Mutations in a minibinder designed against dihydroneopterin aldolase

The target is dihydroneopterin aldolase from Rubritalea.

Target sequence: MNDKILVKRLRVPTYIGVPDEERAEQQELRLSLELTPIQGFEGLDDDIERAVNYYEVAQRVKCVALERPRKLIETLGEEITAMILSEFAVQEVVLEIEKYILPDTDWVGLRMMRKK

Starting binder sequence: SRYLRILEEFENPDLKEMYAVLLMMLQKLERKRASGEELSEQEQRKYESVKRSMDRLEKWQVENQ

Modelled complex:
Amino acid sequence: MNDKILVKRLRVPTYIGVPDEERAEQQELRLSLELTPIQGFEGLDDDIERAVNYYEVAQRVKCVALERPRKLIETLGEEITAMILSEFAVQEVVLEIEKYILPDTDWVGLRMMRKK
Amino acid sequence: SRYLRILEEFENPDLKEMYAVLLMMLQKLERKRASGEELSEQEQRKYESVKRSMDRLEKWQVENQ
Repeated sequence: MNDKILVKRLRVPTYIGVPDEERAEQQELRLSLELTPIQGFEGLDDDIERAVNYYEVAQRVKCVALERPRKLIETLGEEITAMILSEFAVQEVVLEIEKYILPDTDWVGLRMMRKK
Repeated sequence: SRYLRILEEFENPDLKEMYAVLLMMLQKLERKRASGEELSEQEQRKYESVKRSMDRLEKWQVENQ
């Protein structure tokens, strides 16, 4: 399956970081998603109920990120990818997280892939 | 109803928006169930996860607002 739904650099507020002081202050991460749907785009019949709703995916990502603090972006990534595979008709998700914490680089982060 | 009263009490706009979104998702699934349709396994997982997220946001609001 080569069909992908893309969400590029979604602004995601969250409470994250190993130091307590960092984690107490809200940060804005950027999250990018590549979603491989279980059903390809052919056969959707222009029906939103047949498609993977990327608006709902983006909103659920924000909900997961905001509903509790975390120390590690790896932990956030595991929970977001698991949520997507559990709640949406997606068979593979690629996630990239950008965190803006170090002065000498534009961002640090992760890239991960999970399959059903 | 109870959910609307809770929503009204959020002071943090990001949390308020997320609670409103979760409520809309919950209501969509509840209407499907009320019409006599069964939720798929995926829809049931979404329902439970949405409820859990709403509970977490409610606790956060009580503890931090």

All structures and outcomes here are computed predictions, with no laboratory measurement behind them.

Round 1 tests Lys28→Arg in the binder's second helix, and the prediction is a probable wash. Lys28 forms salt bridges with the target's Glu49 and Glu56, whereas arginine pairs only with Glu56. Keeping a positive charge beside these acidic residues appears to be enough, and the starting design remains the parent.

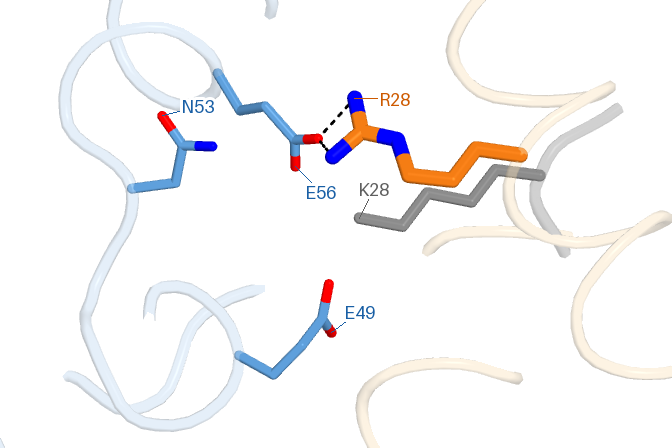
Lys28→Arg near the target's Glu49, Asn53 and Glu56, with the old side chain in gray, the new one in orange and target residues in blue. Dashes in these pictures mark polar contacts in a single prediction; the text goes by what most predictions agree on, which may be fewer bonds.

In round 2, Asp14→Glu leaves predicted binding unchanged relative to the parent. Asp14, in the second helix, hydrogen-bonds to the target's Gln26. The longer glutamate gives up that bond and only grazes the target's Pro13, while binder Leu57 loses its packing against the target's Glu67. Neither contact seems essential here, and the mutation is not kept.

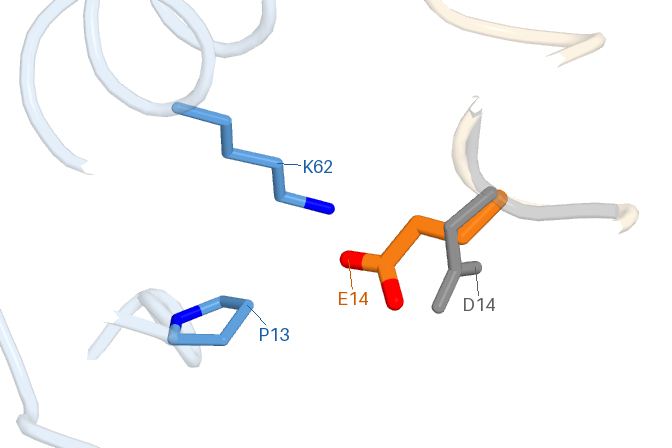
Asp14→Glu with the target's Pro13 and Lys62, the old binder laid onto the new pose.

Round 3 places Lys46→Asp in the third helix, which shifts predicted binding sharply for the worse. Lys46 forms a salt bridge with the target's Glu56 and lies against its Glu87 and Phe88. The variant cannot be placed on the target with confidence, so its contacts are unknown. A plausible cause is repulsion between the new carboxylate and the two target glutamates. Lys46 stays.

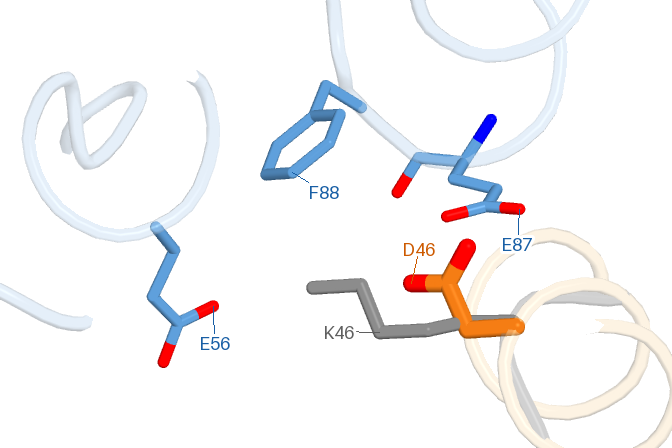
Lys46→Asp with the target's Glu56, Glu87 and Phe88, the variant laid onto the earlier design's pose.

Round 4, Lys46→Phe + Val50→Asp, gives a much worse predicted binder, again without a reliable pose. Phenylalanine cannot reproduce the lysine's salt bridge to the target's Glu56. Aspartate puts a charge where Val50, a turn further along the helix, rests against the target's Arg60. Either mutation could be responsible, and both are discarded.

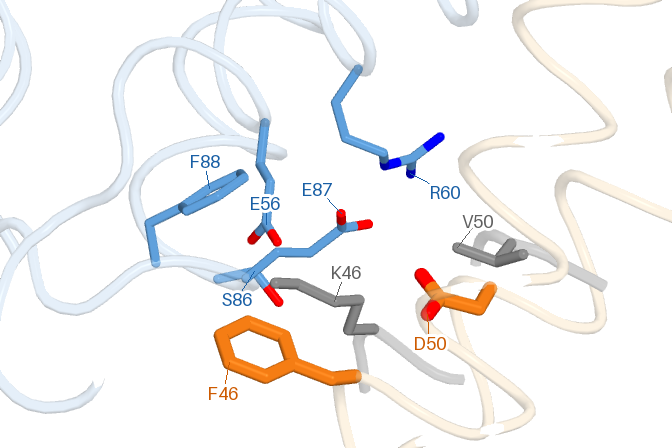
Lys46→Phe + Val50→Asp with the target's Glu56, Arg60, Ser86, Glu87 and Phe88.

Round 5 introduces Gln42→Gly + Arg56→Glu, both in the third helix, with little expected effect on affinity. Gln42 packs against the target's Glu87 and Phe88, while glycine only brushes its Ser86. Binder position 56 loses its salt bridge to the target's Glu67 but still packs against that residue. Elsewhere, binder Glu17 gains contacts with the target's Tyr55 and Gln59, as binder Asp14 and Leu15 lose theirs with the target's Gln26 and Leu66. The salt bridge may be dispensable, although opposing effects could be cancelling. The parent is unchanged.

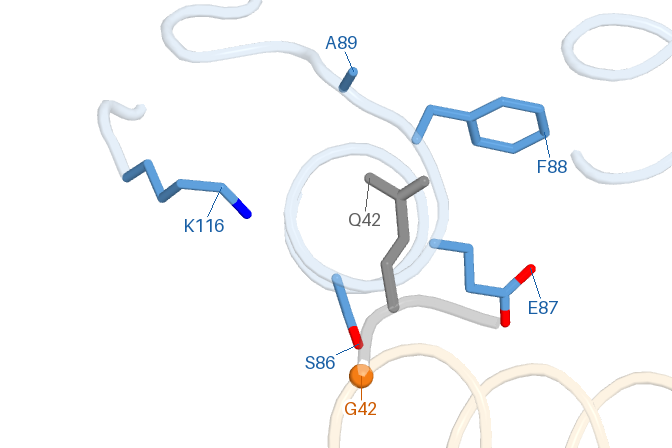
Gln42→Gly with the target's Ser86, Glu87, Phe88, Ala89 and Lys116.

Following Lys46→Ala + Ser53→Asn in round 6, the binder is predicted to bind far more weakly. Alanine loses the salt bridge to the target's Glu56 and scarcely reaches its Glu87. Ser53, in the third helix, hydrogen-bonds to the target's Arg60 and Glu67, but the larger asparagine makes neither bond and lies against the target's Cys63 instead. Polar contacts thus disappear at both positions, and the loss cannot be assigned to either alone. The pair is dropped.

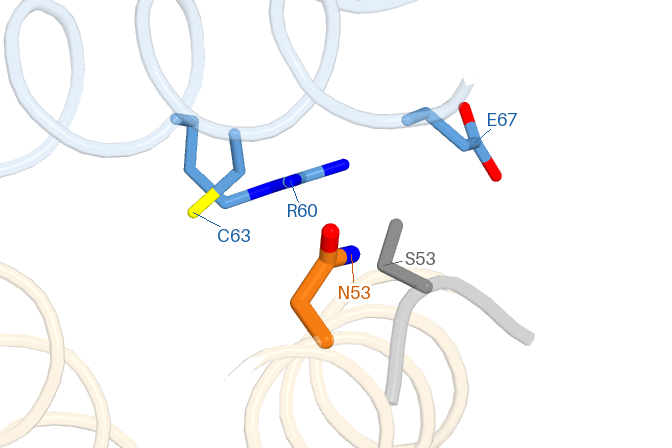
Ser53→Asn with the target's Arg60, Cys63 and Glu67.

Round 7 tests Arg56→Leu, a probable improvement in the prediction. Leucine gives up the salt bridge to the target's Glu67 but keeps the packing, which suggests that a compact nonpolar side chain suits the hydrocarbon part of that glutamate. Binder Glu17 also gains a hydrogen bond to the target's Tyr55 and packs against Tyr55 and Gln59, and binder Arg45 no longer sits close to the like-charged target Lys116. The same Glu17 contacts appear in round 5 without a gain, so they are unlikely to be the whole explanation. The Leu56 design becomes the parent.

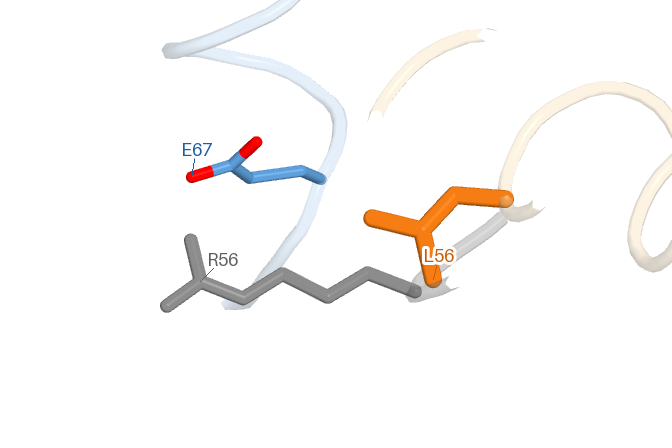
Arg56→Leu with the target's Glu67.

In round 8, Lys46→Asn leaves the binding prediction about level with the parent. In this parent, Lys46 hydrogen-bonds to the backbone of the target's Glu87 rather than pairing with its Glu56. Asparagine also hydrogen-bonds to Glu87 and packs against it. A positive charge is therefore not required in this background. The ability to donate a hydrogen bond may matter more, since the aspartate, phenylalanine and alanine side chains tried earlier all lack it. Lys46 is retained.

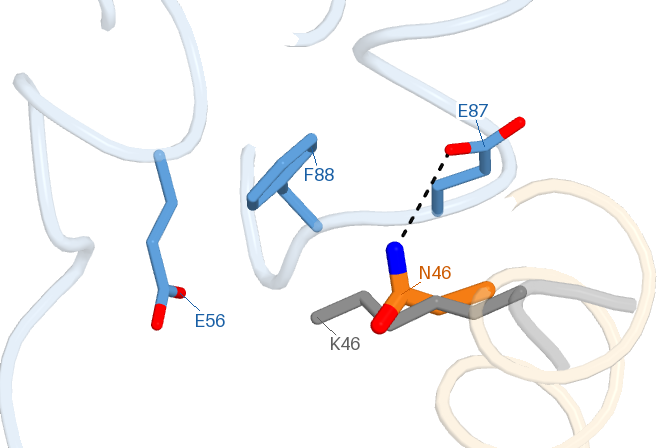
Lys46→Asn with the target's Glu56, Glu87 and Phe88.

Round 9 puts Trp60→Phe near the end of the third helix and leaves modelled binding where it was. Tryptophan packs against the target's Tyr15, and phenylalanine keeps that contact while adding one with the target's Leu66. Either aromatic ring seems adequate in this pose, and Trp60 stays.

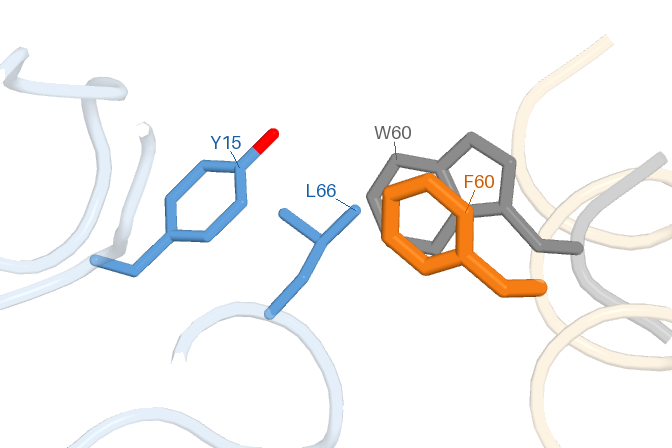
Trp60→Phe with the target's Tyr15 and Leu66.

Round 10, Glu17→Met in the second helix, yields a worse predicted binder. Glu17 hydrogen-bonds to the target's Tyr55 and packs against Tyr55 and Gln59, whereas methionine makes only marginal contact with Tyr55. Losing this polar attachment probably accounts for the decline, and the mutation is rejected.

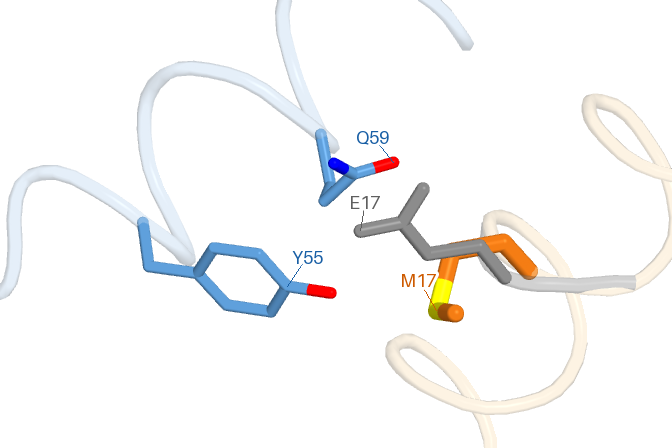
Glu17→Met with the target's Tyr55 and Gln59.

Round 11 combines Leu15→Tyr + Lys28→Glu, and the prediction points to a possible loss of affinity. In the second helix, tyrosine packs against the target's Leu66, which leucine hardly reaches in this parent. At binder position 28, the salt bridges to the target's Glu49 and Glu56 give way to a negative charge near Glu49. Binder Arg45 and Lys46 also lose hydrogen bonds to the target backbone. The charge reversal is the likelier cause, given that arginine is tolerated there, but it is not tested alone. Neither mutation is kept.

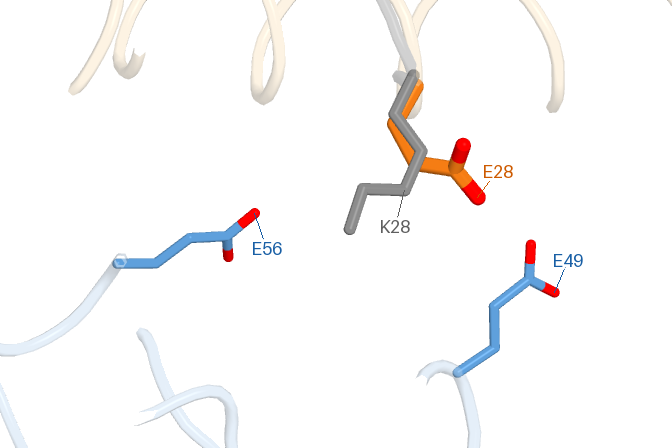
Lys28→Glu with the target's Glu49 and Glu56.

With Glu17→Arg in round 12, the binder is expected to bind more weakly. Arginine preserves the packing against the target's Tyr55 and Gln59, but loses the hydrogen bond and brings a positive charge close to the target's Lys62. Taken with the methionine result, this suggests that the bond to Tyr55 matters in this pose, with repulsion perhaps adding to the cost. Glu17 remains.

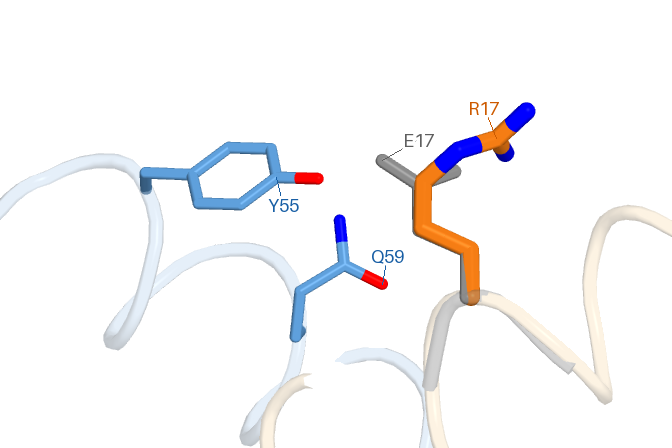
Glu17→Arg with the target's Tyr55 and Gln59.

Round 13 tests Arg45→Asn in the third helix and is predicted to make no real difference. Arg45 hydrogen-bonds to both the backbone and the side chain of the target's Ser86, and the shorter, neutral asparagine does the same. Hydrogen bonding appears to count for more than charge here. The parent stands.

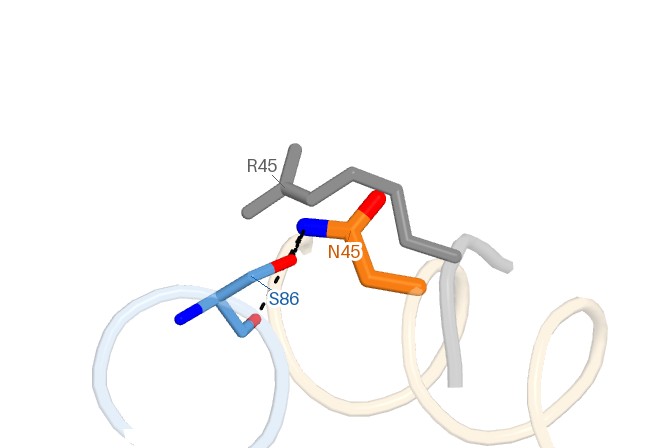
Arg45→Asn with the target's Ser86.

In round 14, Arg45→His leaves computed binding unchanged relative to the parent. Histidine keeps the hydrogen bond to the side chain of the target's Ser86 but not the one to its backbone. The position thus seems to accept varied polar residues that still reach Ser86, and Arg45 is kept.

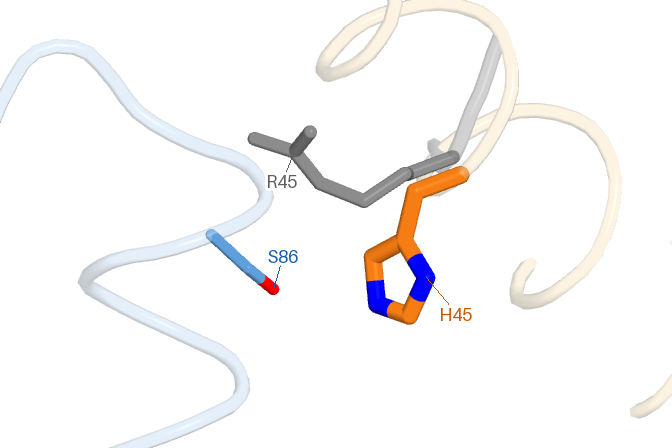
Arg45→His with the target's Ser86.

Round 15 places Met18→Asn in the second helix, which shifts predicted binding favorably. Methionine packs against the target's Lys62, Cys63 and Leu66. Asparagine still packs against Cys63 and Leu66 and also hydrogen-bonds to the backbone of both. The pose shifts as well: binder Asn12 and Asp14 gain hydrogen bonds to the target's Tyr15 and Gln26, respectively, and binder Glu17 leaves the target's Tyr55 and Gln59. A short amide able to bond to the target backbone plausibly favors this new seating, in which the Glu17 contacts are no longer needed. This design, with Asn18 and Leu56, becomes the parent.

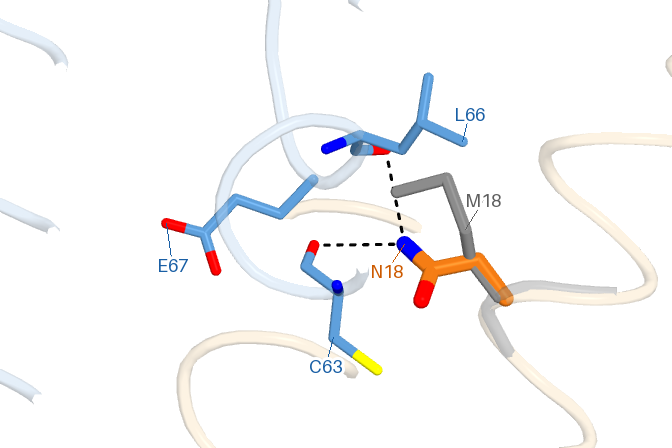
Met18→Asn with the target's Cys63, Leu66 and Glu67, the old binder laid onto the new pose.

Round 16, Leu56→Arg, restores the starting residue and produces a far worse predicted binder. Leucine now packs against the target's Glu67 and Arg68. Arginine recovers the salt bridge to Glu67 but loses the Arg68 contact, and binder Ser53 and Trp60 stop packing against Glu67. The long, charged side chain probably disturbs the close fit in this region by more than the salt bridge repays, consistent with round 7. Leu56 stays.

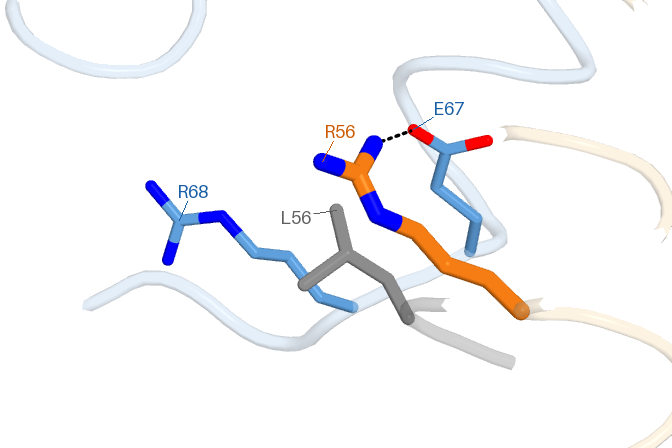
Leu56→Arg with the target's Glu67 and Arg68.

Round 17 applies Trp60→Phe to the present parent, with a possible loss of predicted affinity. In the shifted pose, Trp60 spreads across the target's Tyr15, Glu67, Arg68 and Pro69, while phenylalanine contacts only Tyr15. The same mutation is neutral in round 9, where tryptophan packs against Tyr15 alone. The larger ring system seems to matter once it can reach the loop at Arg68 and Pro69, and Trp60 is retained.

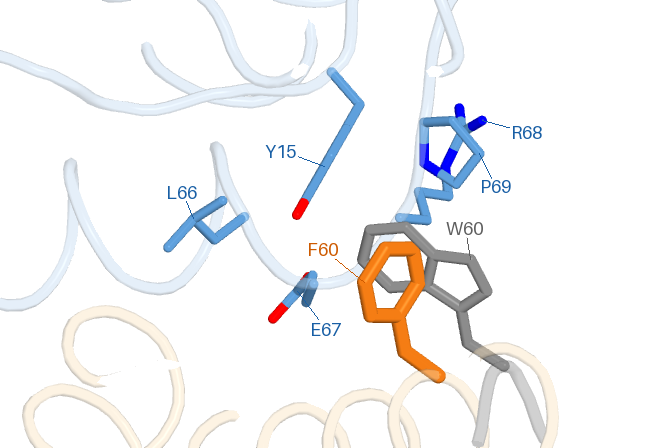
Trp60→Phe with the target's Tyr15, Leu66, Glu67, Arg68 and Pro69.

Following Leu15→Gln + Gln42→Ile in round 18, the binder is predicted to bind more strongly. Where leucine only skims the target's Leu66, glutamine packs against it and hydrogen-bonds to its backbone. Isoleucine keeps the packing of Gln42 against the target's Glu87 and Phe88 and extends it to Ala89. Binder Asn18 moves its backbone hydrogen bonding from the target's Cys63 and Leu66 to Lys62, and binder Asn12 gains a bond to the target's Gln26. Both new side chains add contacts, so neither can be credited alone, and both are carried forward.

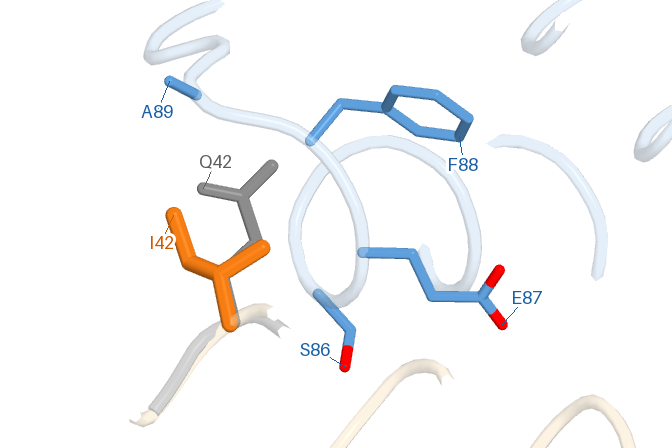
Gln42→Ile with the target's Ser86, Glu87, Phe88 and Ala89.

The best design overall carries Leu15→Gln + Met18→Asn + Gln42→Ile + Arg56→Leu. Its predicted binding is far better than that of the starting design, and its interface is modelled with confidence.

Final binder sequence: SRYLRILEEFENPDQKENYAVLLMMLQKLERKRASGEELSEIEQRKYESVKRSMDLLEKWQVENQ

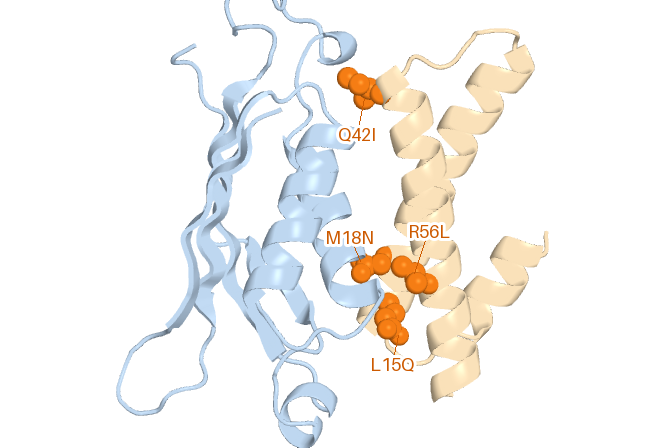
The final complex, with the target in pale blue, the binder in pale orange and the side chains that differ from the start as orange spheres.

The predictions favor a binder that offers hydrogen bonds to the target backbone from Lys62 to Leu66, with nonpolar packing nearby. The clearest preferences are for a short amide at binder position 18, leucine at 56 against the target's Glu67 and, in the final pose, tryptophan at 60 across the target's Tyr15, Arg68 and Pro69. Glutamine at 15 and isoleucine at 42 are favored as a pair. Binder position 46 appears to need a hydrogen-bond donor near the target's Glu87, and position 45 accepts several polar residues that reach the target's Ser86. Binder Val21, Leu22, Met25, Ser49, Val50, Ser53 and Leu57 complete the interface along the target helix from Glu56 to Glu67, although none is varied alone.

The predictions argue against aspartate at binder position 46, arginine at 56 despite its salt bridge, and replacing Glu17 with methionine or arginine while it bonds to the target's Tyr55. Phenylalanine or alanine at 46, aspartate at 50, asparagine at 53 and glutamate at 28 also warrant caution, though each is seen only alongside another mutation.